Interviewer: What is the target?

Designer: A bacterial protein containing a DUF1844 domain. The binder is a 122-residue nanobody.

Interviewer: The target sequence is: MPGGEPNPGEPPPPTFSSLILSLSTQALFTLGEIAESPDAEPQIDLLAGKQLIDLLGVLQEKTSGNLDAGESELMERILYDLRLRFVEIARRSTARPPEN

The starting nanobody is: QVQLVESGGGSVQPGGSLRLSCVVSGYTFGIYYTGWFRQVPGKGLEWVSGINTEDGSTYYADSVKGRFTISQDNAKNTVYLQMNSLKPEDTAMYYCAAGLTPGKPRQFVAYWGKGTQVTVSS

Computed backbone of the complex, before any changes:
């Protein structure tokens, strides 16, 4: 397989896990958690981020009972972490959330 | 919150060595590539080396192959770049990047560190 110098961005074989990791990466980008360069200004798009997280939730629901243990654990971890990050980013992106 | 902290930069004479470290903390799901990039002020970002953190495969730019070695210590969530036989053209700000997307070739969307300066001069 590797006869030369592999590109570090070479995609893995397509699997369900690679699909949900790709979507989670897109969600992280919309939340400003990752960037194209170290000096890029974060471009937060909470609407797009919510849509991607909700899409992952739909995938979890539609695949319920049809994932192996590794896929199921990865899906749960992705959704848990993204939802936590979404709440935290949403709080930082609002000027002053109401008290109480 | 994910944080990347680089260390190990500094000034050396040509032919010298430095070892860079990148400690990743916080959430780490979806990070299957960690790598080093470098940038000279006013120039574009240049990929230097990377490691697939799942299977341990290592990759190097032609300009550093044979001189630099990337490695990992998963117990410490740390990636190292051992830089030997340093040349003046290796002078740059070195950034650690984690969480690269494997489905988009040459797109380096990642968590980024703040960088560590490497200066190679007489």
């Amino acid at each position: 397989m590797p006869g030369g110098e592999p590109n570090p961005g070479e995609p893995p074989p397509p699997t369900f896990s690679s699909l949900i990791l790709s979507l989670s990466t897109q969600a992280l980008f919309t939340l400003g958690e990752i960037a194209e360069s170290p000096d890029a200004e974060p471009q937060i798009d909470l609407l797009a981020g919510k849509q991607l997280i909700d899409l992952l939730g739909v995938l979890q629901e539609k695949t319920s009972g049809n994932l192996d243990a590794g896929e199921s654990e990865l899906m749960e971890r992705i959704l848990y972490d993204l939802r936590l990050r979404f709440v935290e980013i949403a709080r930082r992106s609002t000027a002053r959330p109401p008290e109480n | 919150q994910v944080q990347l902290v680089e260390s190990g930069g500094g000034s050396v004479q040509p032919g010298g060595s430095l070892r860079l470290s990148c400690v990743v903390s916080g959430y780490t799901f979806g990070i299957y590539y960690t790598g080093w990039f470098r940038q000279v002020p006013g120039k574009g970002l240049e990929w230097v080396s990377g490691i697939n953190t799942e299977d341990g495969s290592t990759y190097y730019a032609d300009s550093v192959k044979g001189r630099f070695t990337i490695s990992q210590d998963n117990a410490k969530n740390t990636v190292y770049l051992q830089m030997n036989s340093l040349k003046p053209e290796d002078t740059a700000m070195y950034y650690c990047a984690a969480g690269l997307t494997p489905g988009k070739p040459r797109q380096f969307v990642a968590y980024w560190g703040k960088g560590t300066q490497v200066t190679v001069s007489s």

Where do they meet?

Designer: All the structures and binding outcomes here are computed, not measured. Numbering runs sequentially along each chain, not by an antibody scheme. The site spans target helices bearing Leu21, Leu28, Asp81 and Leu82, and a loop from Glu33 to Pro38. The nanobody's CDR1 lies against the helices, while the end of CDR3 and nearby framework meet the loop. Each design is compared with its parent, the best so far.

Interviewer: Is G30I+T101I worse at binding than the starting design?

Designer: No, it's predicted to be better, and becomes the parent. In CDR1, Gly30 only grazes the target's Leu21, whereas Ile30 rests against the target's Arg77. CDR3 position 101 skims the target's Thr25 before and after. The pose shifts, bringing binder Leu100 onto target Ile34 and taking binder Val109 off target Ala35. Added nonpolar surface may help, but this design can't separate the mutations.

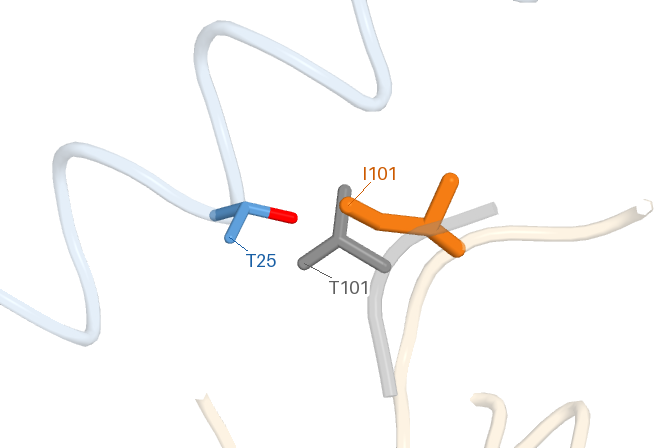
T101I near target Thr25, with the old binder laid onto the new pose; in close-ups the old side chain is gray, the new one orange and target residues blue. Dashes in these pictures mark polar contacts in a single prediction; a bond that most other predictions lack is treated as absent in the text.

Interviewer: Is Y32G+Y111N predicted to be the better binder?

Designer: No, it's predicted to be far worse. In the parent, CDR1's Tyr32 covers the target's Leu21, and CDR3's Tyr111 lies against the target's Glu33 and Ile34. The variant has no reliable pose. Glycine and a small polar asparagine presumably can't replace aromatic rings on those hydrophobic side chains, though either loss could dominate.

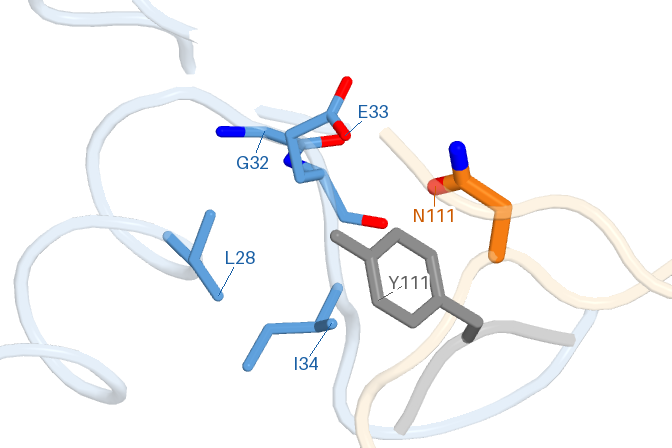
Y111N with target Leu28, Gly32, Glu33 and Ile34.

Interviewer: How does I101T affect recognition of the target?

Designer: Predicted recognition is essentially the same, so Ile101 stays. Isoleucine brushes the target's Thr25, while the restored threonine sits against the target's Leu21. As the pose shifts, binder Val109 regains target Ala35, but binder Leu100 and Pro102 leave target Ile34 and Leu21, respectively. Since this reversal costs nothing evident, G30I probably supplies the earlier gain.

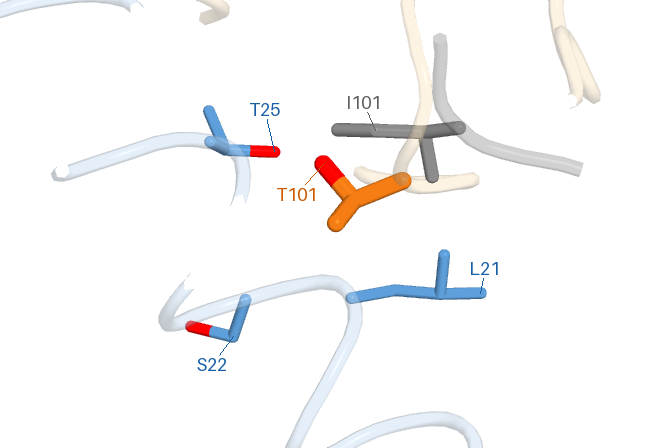
I101T with target Leu21, Ser22 and Thr25.

Interviewer: Imagine a version that differs from the parent only by G103P. How would its affinity compare?

Designer: Its predicted affinity is higher, making it the new parent. Gly103 in CDR3 has no lasting contact, and proline only grazes the target's Pro8. The pose moves, though: binder Tyr27, Tyr59 and Leu100 gain contact with target Asp81, Pro8 and Leu21, respectively. Binder Phe29, Leu100 and Pro102 let go of target Leu28, Ile34 and Leu21. Proline restricts the backbone, so I suspect it helps by shaping the loop.

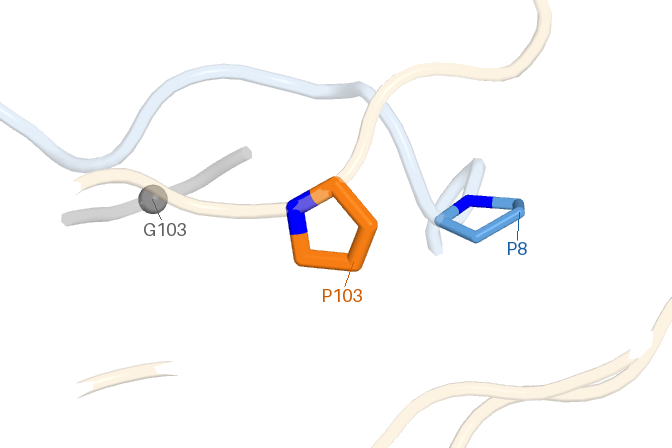
G103P near target Pro8, with the old binder laid onto the new pose.

Interviewer: Does P105T lose or gain affinity?

Designer: It's predicted to lose affinity. Pro105 in CDR3 lightly touches the target's Asn7, and threonine touches the target's Pro8 just as lightly. Binder Tyr59 leaves Pro8, while binder Tyr27 gains a backbone hydrogen bond to target Arg85. Those exchanges don't clearly explain the loss; this proline may also support the loop's shape.

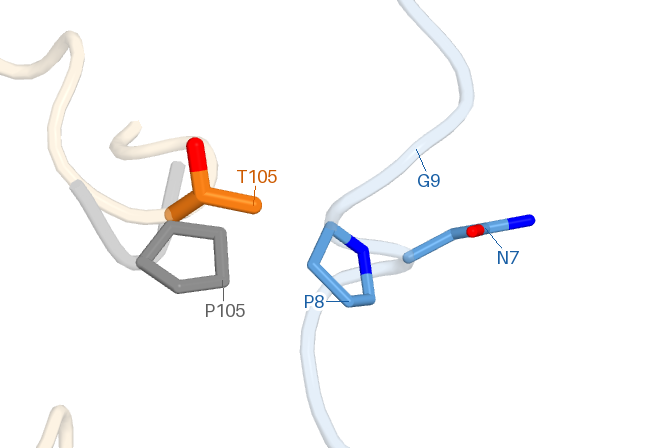
P105T with target Asn7, Pro8 and Gly9.

Interviewer: Is Y27H+L100W worse at binding than the parent?

Designer: No, they're comparable in the predictions, and the parent stays. Histidine gives up the contact that CDR1's Tyr27 makes with the target's Asp81. Leu100 nestles against target Leu21, Ser24 and Leu28; the larger tryptophan keeps Leu21 but otherwise reaches Pro12, Ser18 and Ser22. In the shifted pose, binder Phe29 meets target Ser24, binder Ile30 meets target Leu28, and binder Ile101 trades target Leu21 for Pro8. The bulk seems to be accommodated without net benefit.

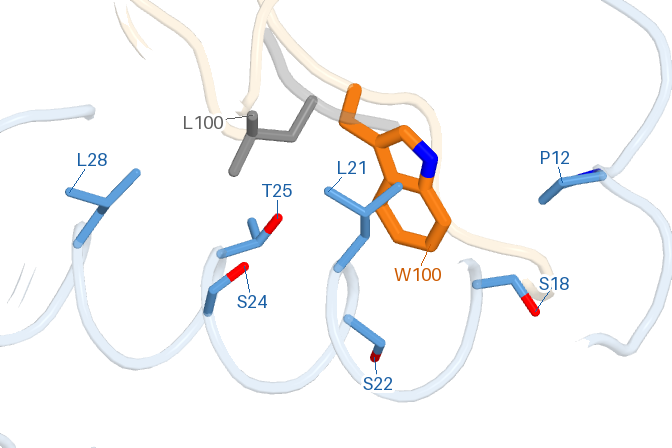
L100W with target Pro12, Ser18, Leu21, Ser22, Ser24, Thr25 and Leu28.

Interviewer: Is Y27L+L100K predicted to bind better?

Designer: No, it's predicted to bind worse. Binder Leu27 also lacks a stable hold on the target's Asp81. Lys100 keeps the target's Leu21 but loses Ser24 and Leu28, and binder Tyr59 and Ile101 come away from target Pro8 and Leu21. A charged side chain plausibly suits this largely nonpolar patch poorly, although the lysine isn't tested alone.

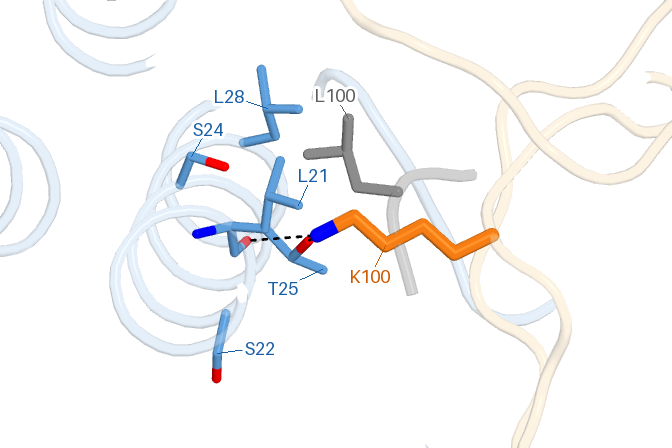
L100K with target Leu21, Ser22, Ser24, Thr25 and Leu28.

Interviewer: What does P105L+A110M do to recognition?

Designer: Predicted recognition suffers badly. In the parent, binder Pro105 skims target Asn7, and CDR3's Ala110 forms a backbone-to-backbone hydrogen bond with target Ala35. The variant can't be placed with confidence. Methionine has the same backbone groups, so any harm from it would presumably come through side-chain fit. Losing Pro105 is already unfavorable with threonine and may contribute here.

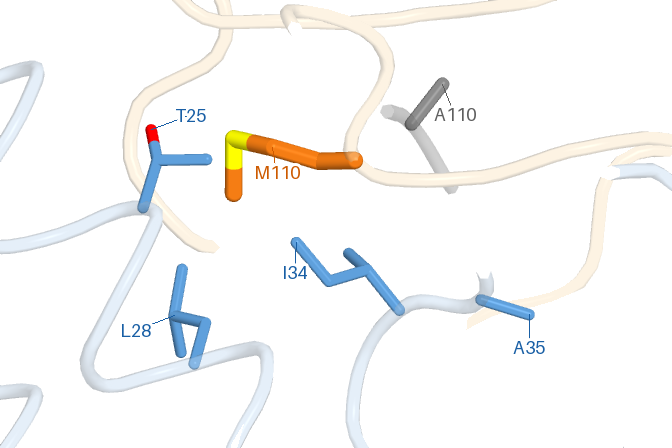
A110M with target Thr25, Leu28, Ile34 and Ala35.

Interviewer: Suppose the only mutation is Y27F. How would affinity compare?

Designer: Computed affinity is roughly unchanged, so tyrosine stays. Phenylalanine lacks the hydroxyl and no longer holds steadily against the target's Asp81. That suggests this contact contributes little, and strengthens the suspicion of Lys100 in Y27L+L100K.

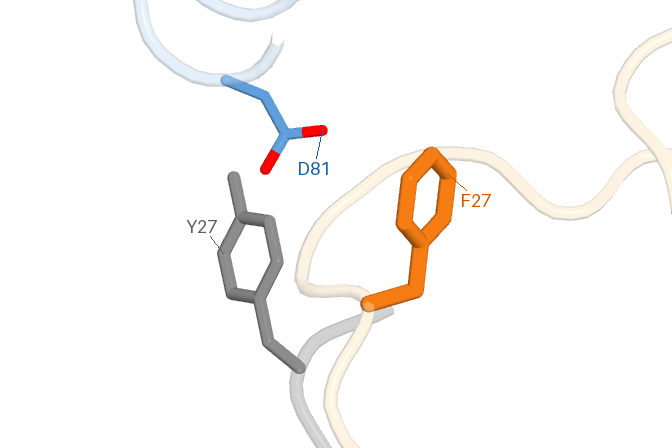
Y27F near target Asp81.

Interviewer: Does Y27I+A110L gain or lose affinity?

Designer: It's predicted to lose a great deal. The parent has Tyr27 on target Asp81 and Ala110 bonded to target Ala35, but no dependable pose emerges for the variant. Position 27 accepts phenylalanine, so I lean toward Leu110 fitting poorly beside the target loop. Isoleucine at 27 could still share the blame.

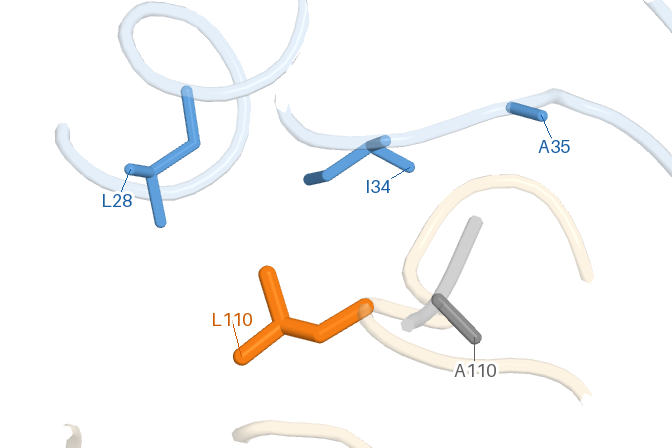
A110L with target Leu28, Ile34 and Ala35.

Interviewer: Is I30F a weaker binder than the parent?

Designer: Yes, it's predicted to be weaker. In this parent, Ile30 sits against the target's Leu74. Phenylalanine instead reaches target Leu28, Asp81 and Leu82, and binder Tyr59 loses target Pro8. The ring moves into the area that binder Phe29 occupies in the starting design, so it may compete with its neighbor. Touching more of the target need not mean a better fit.

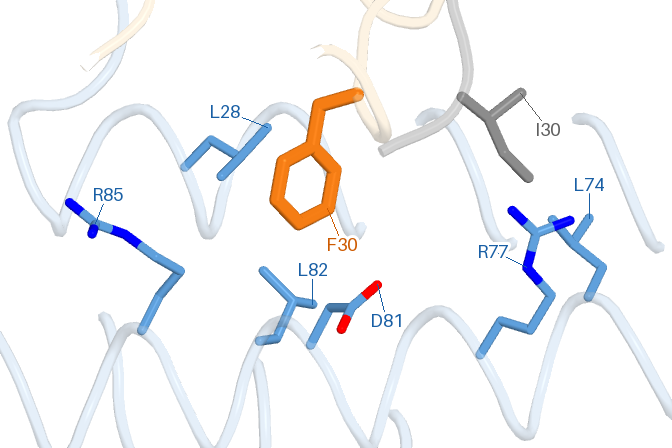
I30F with target Leu28, Leu74, Arg77, Asp81, Leu82 and Arg85.

Interviewer: Is Y59W+Y111W predicted to be the better binder?

Designer: Yes, it's predicted better and takes over as parent. Trp111 keeps the tyrosine's contacts with target Glu33 and Ile34, extends to Leu28, and hydrogen-bonds to Glu33. In CDR2, Tyr59 rests on target Pro8, whereas Trp59 only brushes Asn7. Binder Phe29 recovers target Leu28, and binder Tyr27 leaves target Asp81. Tryptophan's broad ring and hydrogen-bond donor seem well suited to position 111, but the gain belongs to the pair.

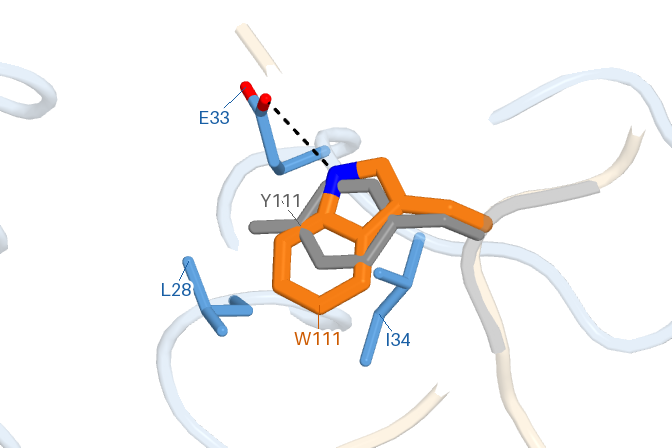
Y111W with target Leu28, Glu33 and Ile34.

Interviewer: How does T28G+A110W change recognition?

Designer: It suffers, according to the prediction. CDR1 position 28 just skims target Arg77 and Asp81 as either residue. Trp110 preserves the backbone bond to target Ala35, but binder Trp111 no longer packs against target Glu33. The added bulk may disturb that neighbor, or glycine may loosen CDR1.

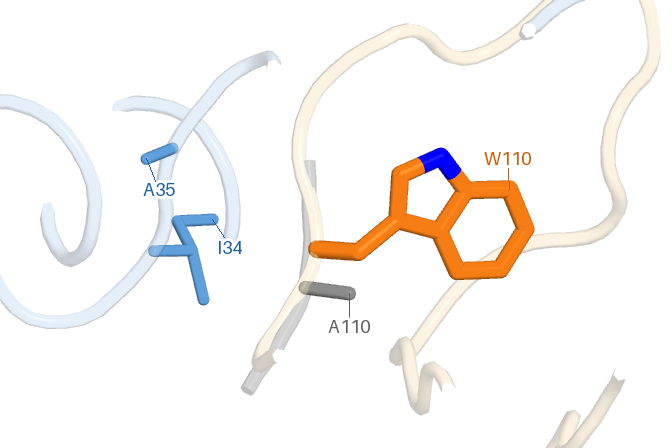
A110W with target Ile34 and Ala35.

Interviewer: Picture the parent with F29M+P105N. How would its affinity compare?

Designer: It's expected to be far lower. Binder Phe29 lies among target Leu28, Asp81, Leu82 and Arg85, and binder Pro105 now rests on target Met1. The variant has no trustworthy pose. Flexible methionine may fill that space less well than a flat ring, and asparagine lacks proline's rigidity. Their separate effects are unknown.

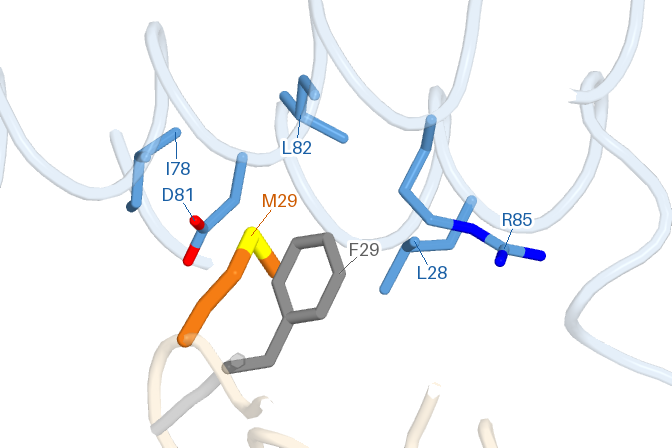
F29M with target Leu28, Ile78, Asp81, Leu82 and Arg85.

Interviewer: Does R106H+A110V lose or gain affinity?

Designer: It loses predicted affinity. Neither arginine nor histidine at CDR3 position 106 has a steady partner on the target. Val110 keeps the backbone bond to target Ala35, but binder Val109 slips off target Glu36. As with tryptophan, a replacement for Ala110 may be unsettling a neighbor, though an indirect effect of His106 remains possible.

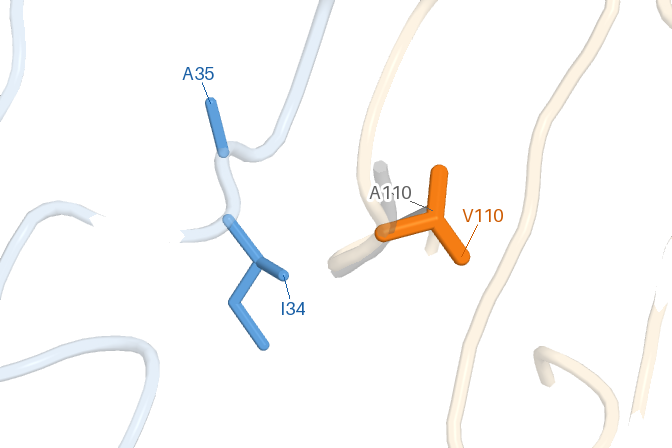
A110V with target Ile34 and Ala35.

Interviewer: Is Q107G worse at binding than the parent?

Designer: No, the predictions are comparable, and glutamine stays. Neither residue at this CDR3 position keeps contact with the target. Binder Trp47 and Pro103 settle against target Pro8, without evident benefit.

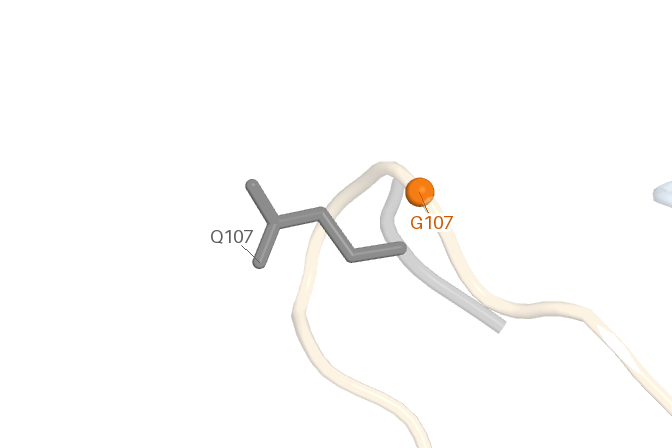
Q107G, with no target residue close enough to be drawn.

Interviewer: Which design comes out best overall?

Designer: The one carrying G30I+Y59W+T101I+G103P+Y111W. It's predicted to bind far better than the start, with moderate confidence in the modelled interface.

Its sequence is: QVQLVESGGGSVQPGGSLRLSCVVSGYTFIIYYTGWFRQVPGKGLEWVSGINTEDGSTWYADSVKGRFTISQDNAKNTVYLQMNSLKPEDTAMYYCAAGLIPPKPRQFVAWWGKGTQVTVSS

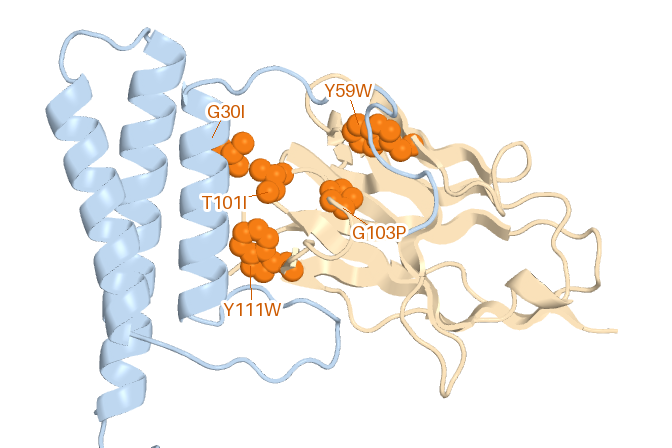
The whole final complex, with the target pale blue, the binder pale orange and side chains that differ from the start as orange spheres.

Interviewer: So what does this target want from a binder?

Designer: On the helices, the predictions favor hydrophobic cover: the binder's aromatic Phe29 against target Leu28 and Leu82, its branched Ile30 by target Arg77, and its Tyr32 and Leu100 over target Leu21.

At the target loop, they favor a large aromatic at binder position 111, with tryptophan able to hydrogen-bond to target Glu33. Binder Ala110 and Trp112 hydrogen-bond to the backbone of target Ala35, binder Val109 packs alongside, and framework Leu45 and Tyr95 meet target Pro38. These framework residues and Val109 are never varied, so their role is inferred from contacts alone.

Within CDR3, the predictions favor prolines at 103 and 105, probably for shape, while binder positions 27, 101 and 107 show some tolerance. They argue against phenylalanine at 30 and replacing Pro105. With less certainty, because these mutations only come in pairs, they also argue against lysine at 100, enlarging Ala110, and removing the aromatic rings at 29, 32 and 111.